The surface this antibody covers is mostly helix, with an adjoining loop, and it is crowded with charge: aspartates and glutamates in some places, lysines and arginines in others. It belongs to a transcriptional regulator from Liquorilactobacillus hordei, possibly just one domain of it.

Target sequence: MKKSTVRKVEDILRDYPKIDRYIEKLEQKARYAAETTTITIDENKALNAFKKQRDVIDDCLNECSKDTEKIIKELYFKRYPQFTLNGIVENHIVSVGHNKAYQLRNNFIEDVAKGMGLYDL

Starting antibody Fv: VH: EVKLLESGPGLVAPSESLSITCTISGFYRNFFYASWIRQPPGKGLEWLGVIASKGKKDFNSLFKSRLSITRDNSKSQVFLEMDSLQTDDTAMYYCAKQNYYHQILYWGQGTSVTVSS VL: EIVMTQSPKFMSTSIGDRVNITCKATQNVDDELTWYQQKPGQSPQALIFLADERRTGVPARFTGSGSGTDFTLTINNVKSEDLADYFCLQSENNPLTFGSGTKLEIK

Nothing here is measured; every structure and outcome is a computed prediction. Numbering runs sequentially along each chain. Binder residues are marked heavy or light, and all others are the target's. At the outset, the heavy chain meets P17, D20 and the stretch from D55 to E63, while the light chain reaches K18, R21, E24, K73, K78 and R79. Each trial alters the best design so far and is judged against it.

Do you think heavy Y101G + heavy Y106R + light R55Y pushes predicted affinity up or down? Down. In heavy CDR-H3, glycine gives up the tyrosine's contact with P17, while the new arginine turns a hydrogen bond to E24 into a salt bridge. Light Y55, however, cannot keep its predecessor's salt bridge to that same glutamate. The losses seem to outweigh the gain, and the starting design stays.

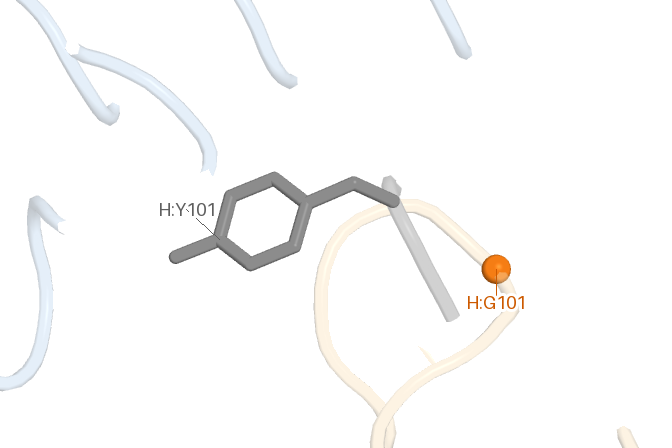
Heavy Y101G, with the old binder laid onto the new pose, old side chain gray and new orange; target residues, blue in close-ups, are too distant to appear. Dashes in these pictures mark polar contacts in a single prediction; the description keeps to bonds found in a majority of the models.

In what direction, if any, would heavy N99R + heavy Y106D move modelled binding? Upward. Heavy N99 only grazes D20, but arginine, longer and positive, bridges both D20 and D58 despite the like charge of R54 nearby. Heavy D106 loses the hydrogen bond to E24, and the pose shifts, bringing heavy Y101 against K73 and heavy H102 against Y16 and P17. The double bridge is the likeliest explanation, and both swaps carry forward.

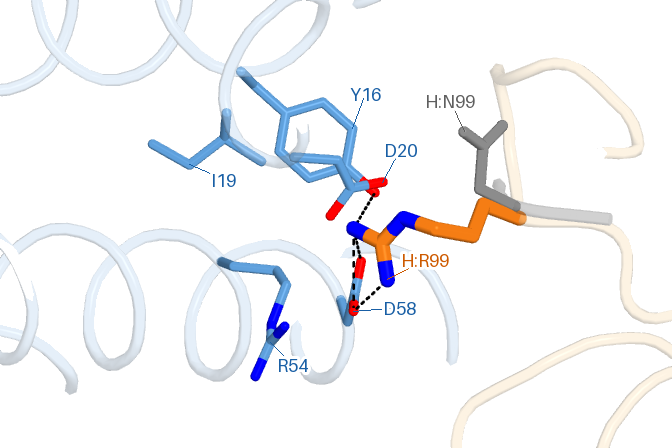
Heavy N99R with target Y16, I19, D20, R54 and D58.

Tell me, does heavy S53N + light D52G compromise predicted binding? Yes, it does. Heavy position 53, in CDR-H2, skims N62 with either side chain. Light D52, in CDR-L2, forms a salt bridge with R79 that glycine cannot supply, and neighboring light D30 also loses its packing against R79. Loosening the hold on that loop is the probable cost, and the pair is dropped.

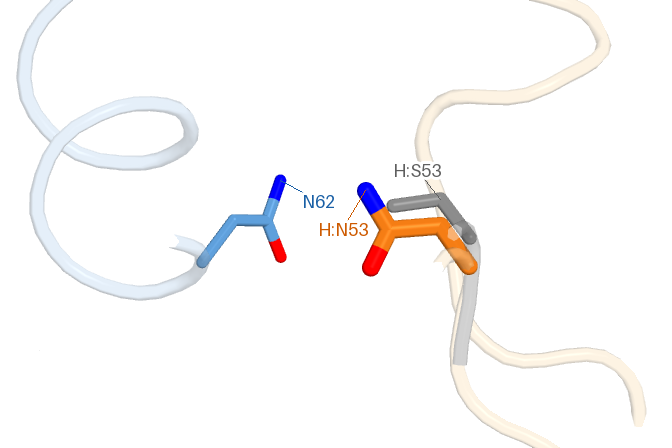
Heavy S53N beside target N62.

Give me a call on heavy S53R + light T56I: keep, cut, or indifferent? Indifferent; computed binding is about flat, so neither is adopted. Heavy R53 comes near D59 and N62 without engaging them. Light I56 trades threonine's hydrogen bond to E24 and contact with Q28 for simple packing against E24, which suggests that hydrogen bond is dispensable.

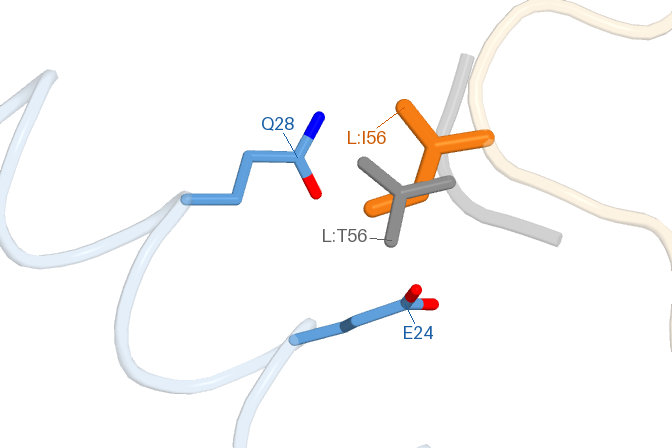
Light T56I with target E24 and Q28.

A quick check on heavy K54R + light R55K: gain, loss, or wash? A large predicted loss. Both swaps preserve charge, and heavy R54 even adds a salt bridge with D59 to the one with E63. But light K55 no longer bridges E24, heavy R99 loses its packing against D20, and heavy H102 leaves Y16 and P17. Lysine and arginine differ in reach and hydrogen-bond geometry, which may matter here. Neither swap stays.

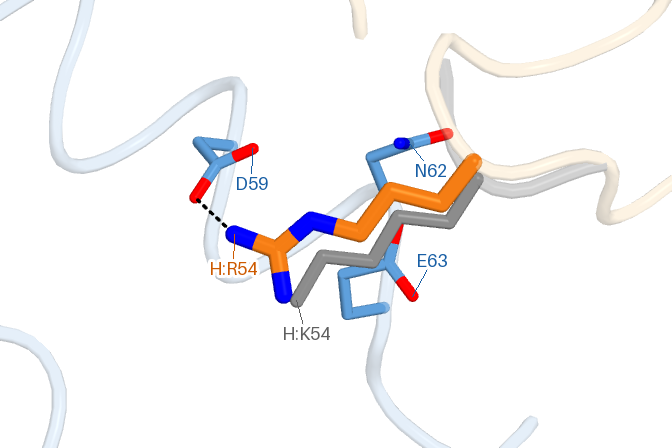
Heavy K54R with target D59, N62 and E63, the old binder laid onto the new pose.

Would you say heavy Y100I + heavy Y101L + light E53D raises or lowers predicted affinity? Neither, it seems, and the design stands. Both CDR-H3 tyrosines lose hydrogen bonds to E69, but heavy I100 lies against D58 and L61, and heavy L101 against L61, E69 and F77. Greasy side chains apparently serve this partly hydrophobic patch about as well. Light D53, though shorter, keeps the bridges to K18 and R21.

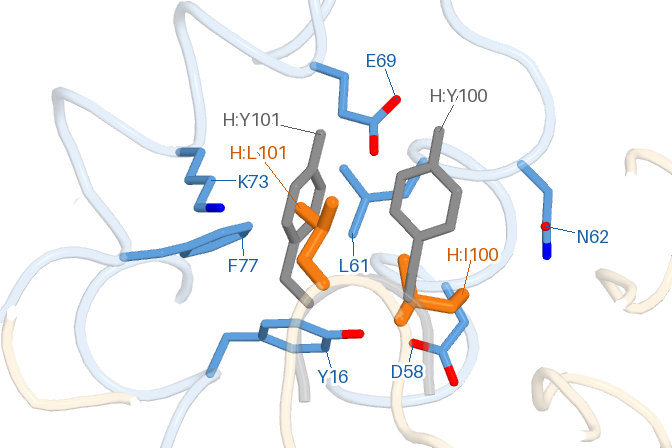
Heavy Y101L and Y100I with target D58, L61, E69, K73 and F77.

Which way, if at all, does heavy R29H + heavy R99H + light D30W move modelled binding? Sharply downward; the antibody can no longer be placed with confidence, and all three are rejected. Heavy R29 had bridged D55, and heavy R99 had bridged D20 and D58; histidine is shorter and mostly neutral. Tryptophan cannot accept the hydrogen bonds that light D30, in CDR-L1, takes from the backbone of R79 and Y80. Any of these losses could be responsible.

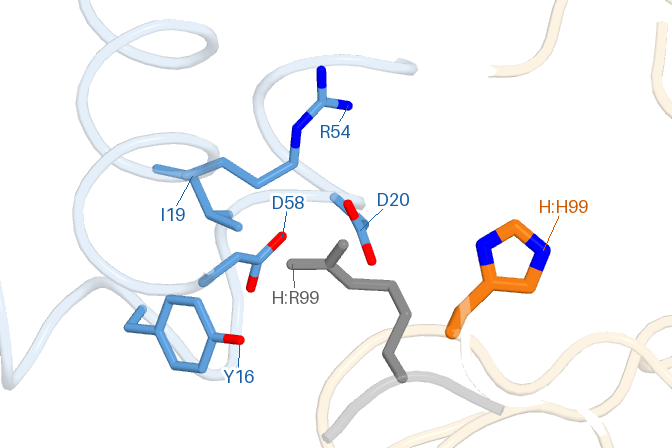
Heavy R99H with target Y16, D20, R54 and D58, the variant laid onto the earlier design's pose.

Does light D30I + light T56R harm predicted binding? Yes, severely, and with no trustworthy pose the pair is discarded. Isoleucine removes the carboxylate that holds the R79 and Y80 backbone, while arginine puts a long chain where threonine met E24 and Q28. Since light T56 has already tolerated one replacement, and both trials altering light D30 lose the pose, suspicion falls on the missing aspartate.

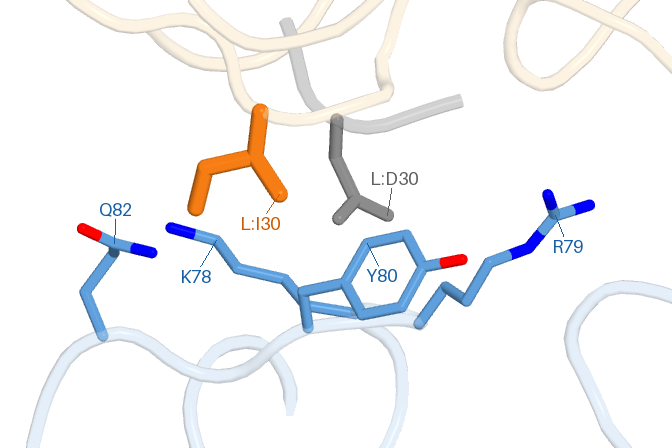
Light D30I with target K78, R79, Y80 and Q82.

What is your call on heavy S53P + heavy R99G + light D52R: keep, cut, or indifferent? Cut; computed binding is far worse. Proline still only brushes N62. Heavy G99 forfeits both bridges to D20 and D58, and light R52 faces R79 with a like charge where there had been a salt bridge. Attraction removed at one site and reversed at another plausibly explains the drop.

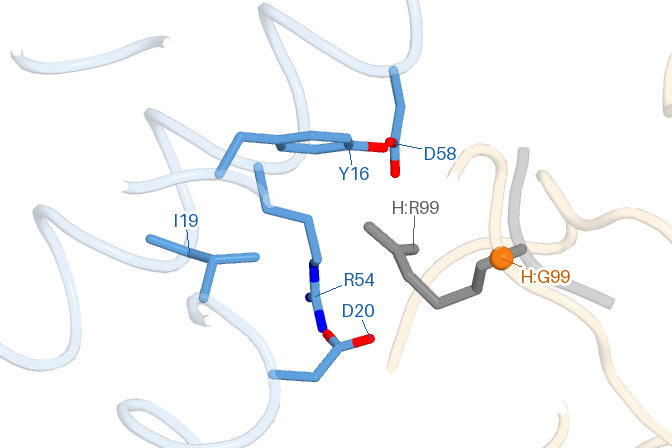
Heavy R99G with target Y16, I19, D20, R54 and D58.

Is heavy F31W + heavy K54Y + heavy Y101E a gain, a loss, or a wash? A large predicted loss, with no dependable pose, so it goes no further. Heavy F31, in CDR-H1, had only glancing contacts, and tryptophan adds bulk there. Heavy Y54 removes the charge that paired with E63. Heavy E101 replaces a ring that lay against E69, K73 and F77 with an acid that might repel E69. Without a reliable structure, the cause stays open.

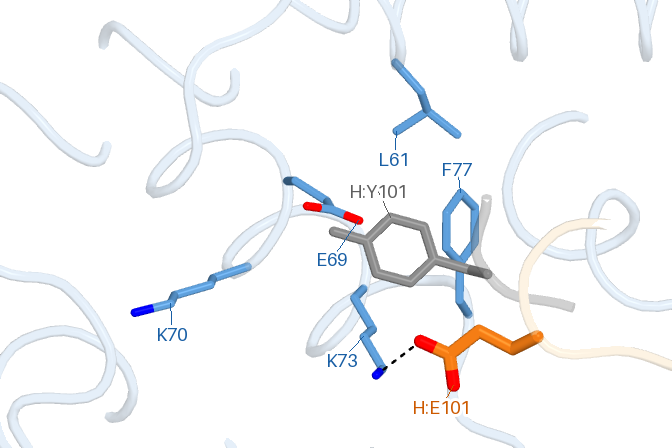
Heavy Y101E with target L61, E69, K73 and F77.

In your view, does heavy F31P + heavy Y100W send predicted affinity up or down? Neither direction, apparently, and nothing is adopted. Heavy P31 just skims D59, much as phenylalanine skimmed that helix. Heavy W100 loses the tyrosine's contacts with L61 and E69 and finds no stable replacement, suggesting that this pose depends little on them.

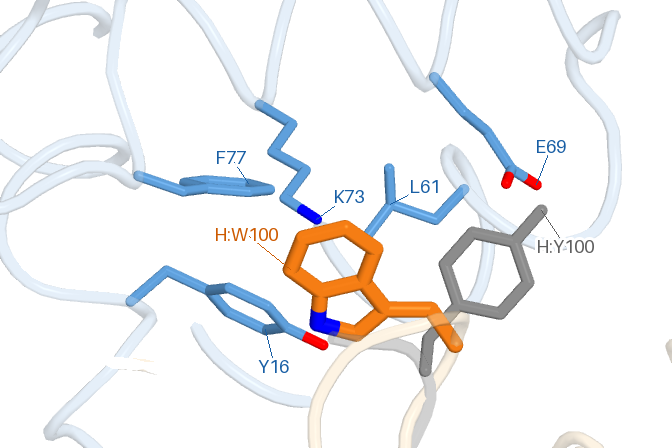
Heavy Y100W with target Y16, L61, E69, K73 and F77.

Where, if anywhere, would heavy F31Y + light R54K move modelled binding? Nowhere much, and the design stays put. The added hydroxyl leaves heavy Y31 at the fringe of D58, and light K54 gives up only a faint contact with R21. Little interaction is made or broken.

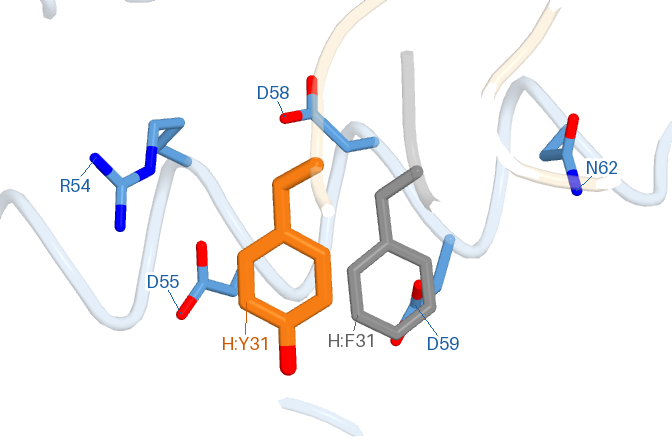
Heavy F31Y with target R54, D55, D58, D59 and N62.

Tell me whether heavy F31K + heavy A52T + heavy L105Q compromises predicted binding. It doesn't; it strengthens it. Heavy K31 forms a salt bridge with D55, where the phenylalanine had no charge to offer the acidic helix. Heavy Q105 hydrogen-bonds to D20, which leucine's side chain cannot do, and heavy T52 grazes N62. Light E53 lets go of R21, but the new polar contacts seem to more than compensate. All three carry forward and share the credit.

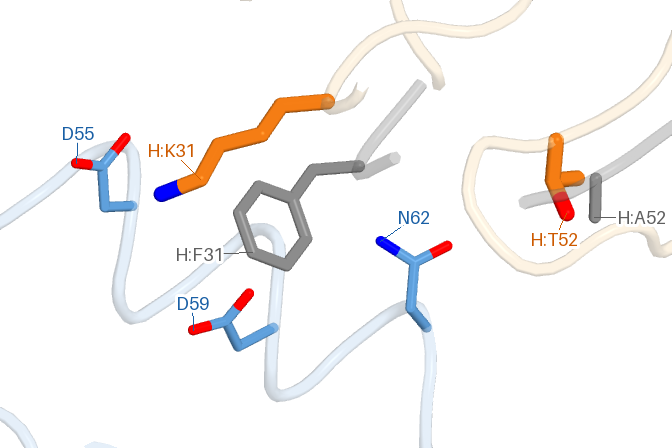
Heavy F31K and A52T with target D55, D59 and N62.

Keep, cut, or indifferent on heavy R99E + heavy Y101F? Cut; computed binding falls steeply. Heavy F101 rests against E69, K73 and F77, more closely than the tyrosine now does. Heavy E99, though, sets a negative charge beside D20 and abandons both salt bridges, and heavy Q105 loses its hydrogen bond to D20 too. The charge reversal is the natural suspect.

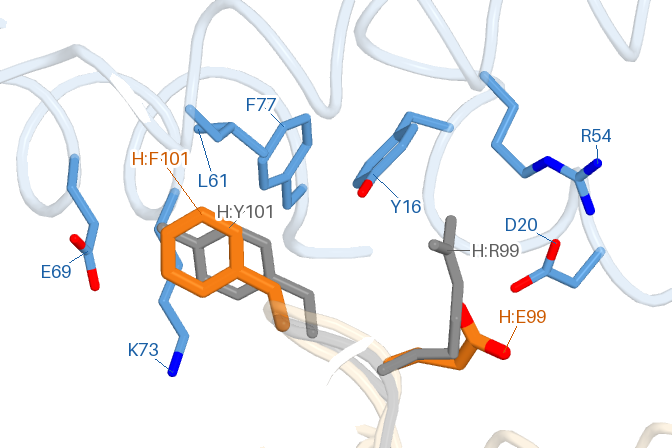
Heavy R99E and Y101F with target Y16, D20, R54, E69, K73 and F77.

And heavy Y100M + light R55Y + light N93Y: gain, loss, or wash? A large predicted loss, so none stays. Heavy M100 loses the hydrogen bond to E69 but meets D58 and L61, as the tolerated isoleucine did. Light Y93 gives up only a slight touch on K73, while light Y55 loses the bridge to E24. Every trial replacing light R55 has fared worse, which points to that arginine without isolating it.

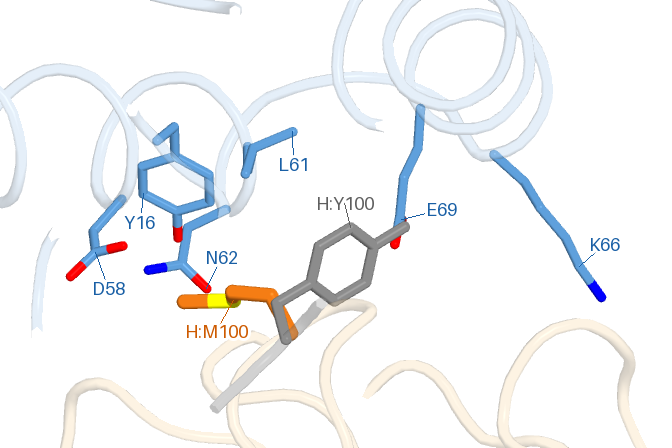
Heavy Y100M with target Y16, D58, L61, N62 and E69.

Do you expect heavy Y33I + heavy K54G + light E92D to push predicted affinity up or down? Up, and all three carry forward. Heavy I33 sheds a marginal contact with N62. Heavy G54 gives up the bridge to E63 but hydrogen-bonds to N62 through its backbone, and heavy K56 gains a hydrogen bond to the backbone of L61. Perhaps glycine lets CDR-H2 settle closer, as the bulky arginine and tyrosine could not. In CDR-L3, light D92 keeps the bridges to K73 and K78, and the shorter acid no longer crowds negatively charged E74.

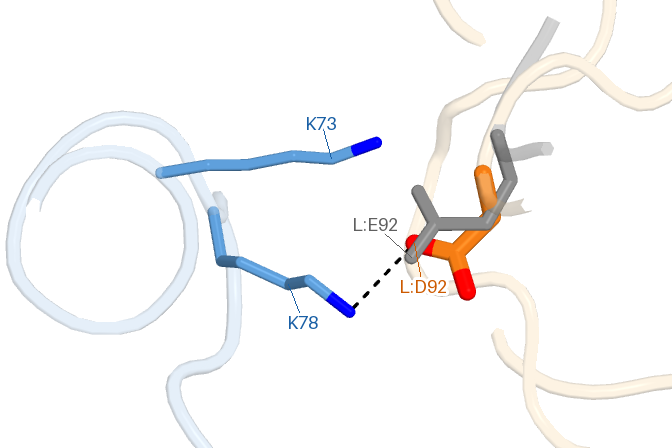
Light E92D with target K73 and K78.

In what direction, if any, would heavy S53K + light N28I + light T56D move modelled binding? Downward. Heavy K53 and light I28 remain peripheral, near N62 and Q82 respectively, like the residues they replace. Light D56 exchanges a hydrogen bond to E24 for a like charge beside it. Since neutral isoleucine was tolerated there, repulsion is a likelier cause than the missing bond. The swaps are dropped.

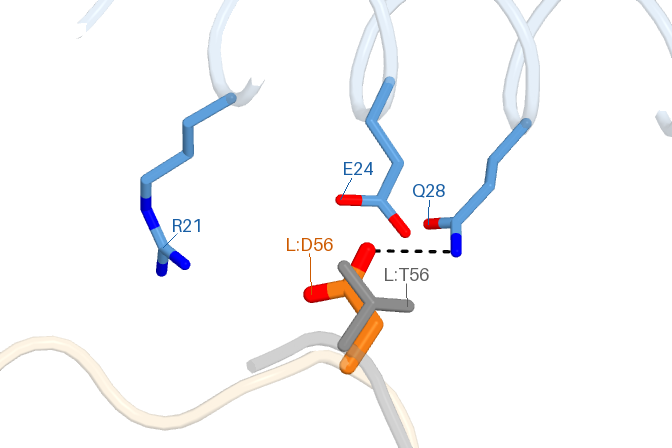
Light T56D with target R21, E24 and Q28.

The best design overall therefore carries heavy F31K + Y33I + A52T + K54G + N99R + L105Q + Y106D and light E92D. It is predicted to bind far better than the start, with a confidently modelled interface.

Final antibody Fv: VH: EVKLLESGPGLVAPSESLSITCTISGFYRNKFIASWIRQPPGKGLEWLGVITSGGKKDFNSLFKSRLSITRDNSKSQVFLEMDSLQTDDTAMYYCAKQRYYHQIQDWGQGTSVTVSS VL: EIVMTQSPKFMSTSIGDRVNITCKATQNVDDELTWYQQKPGQSPQALIFLADERRTGVPARFTGSGSGTDFTLTINNVKSEDLADYFCLQSDNNPLTFGSGTKLEIK

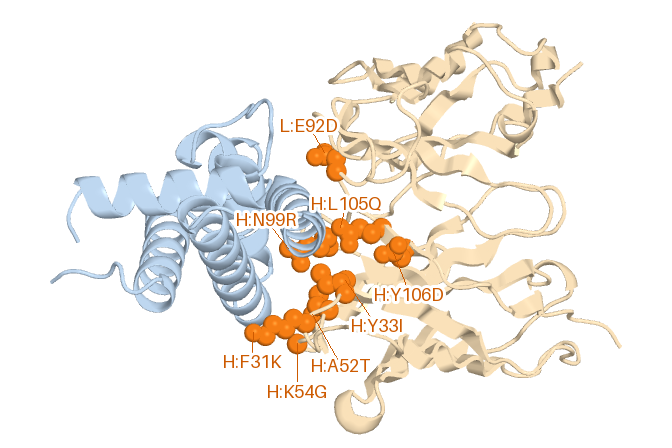
The final complex, target pale blue and binder pale orange, with side chains that differ from the start as orange spheres.

So what does this target want? The predictions favor matching its charges patch by patch, though every swap was tried in company and individual roles are inferred. The acidic helices suit long positive side chains: heavy R99 between D20 and D58, heavy R29 at D55, heavy K31 at D59 and heavy K56 at E69, supported by heavy Q105 donating a hydrogen bond to D20. The basic patches suit carboxylates: light D30 at the backbone of R79 and Y80, light D31 and D52 at R79, light E32 and D92 at K73, and light E53 at K18.

The predictions also favor glycine at heavy 54, near N62, and leaving light R55 alone, although its bridge to E24 is not among the final design's main contacts. Heavy 100 and 101 tolerate aliphatic replacements near L61. What they disfavor is removing the charge from heavy R99, light D30 or light D52, adding bulk at heavy 54, and placing an acid beside D20 or E24 or a base beside R79.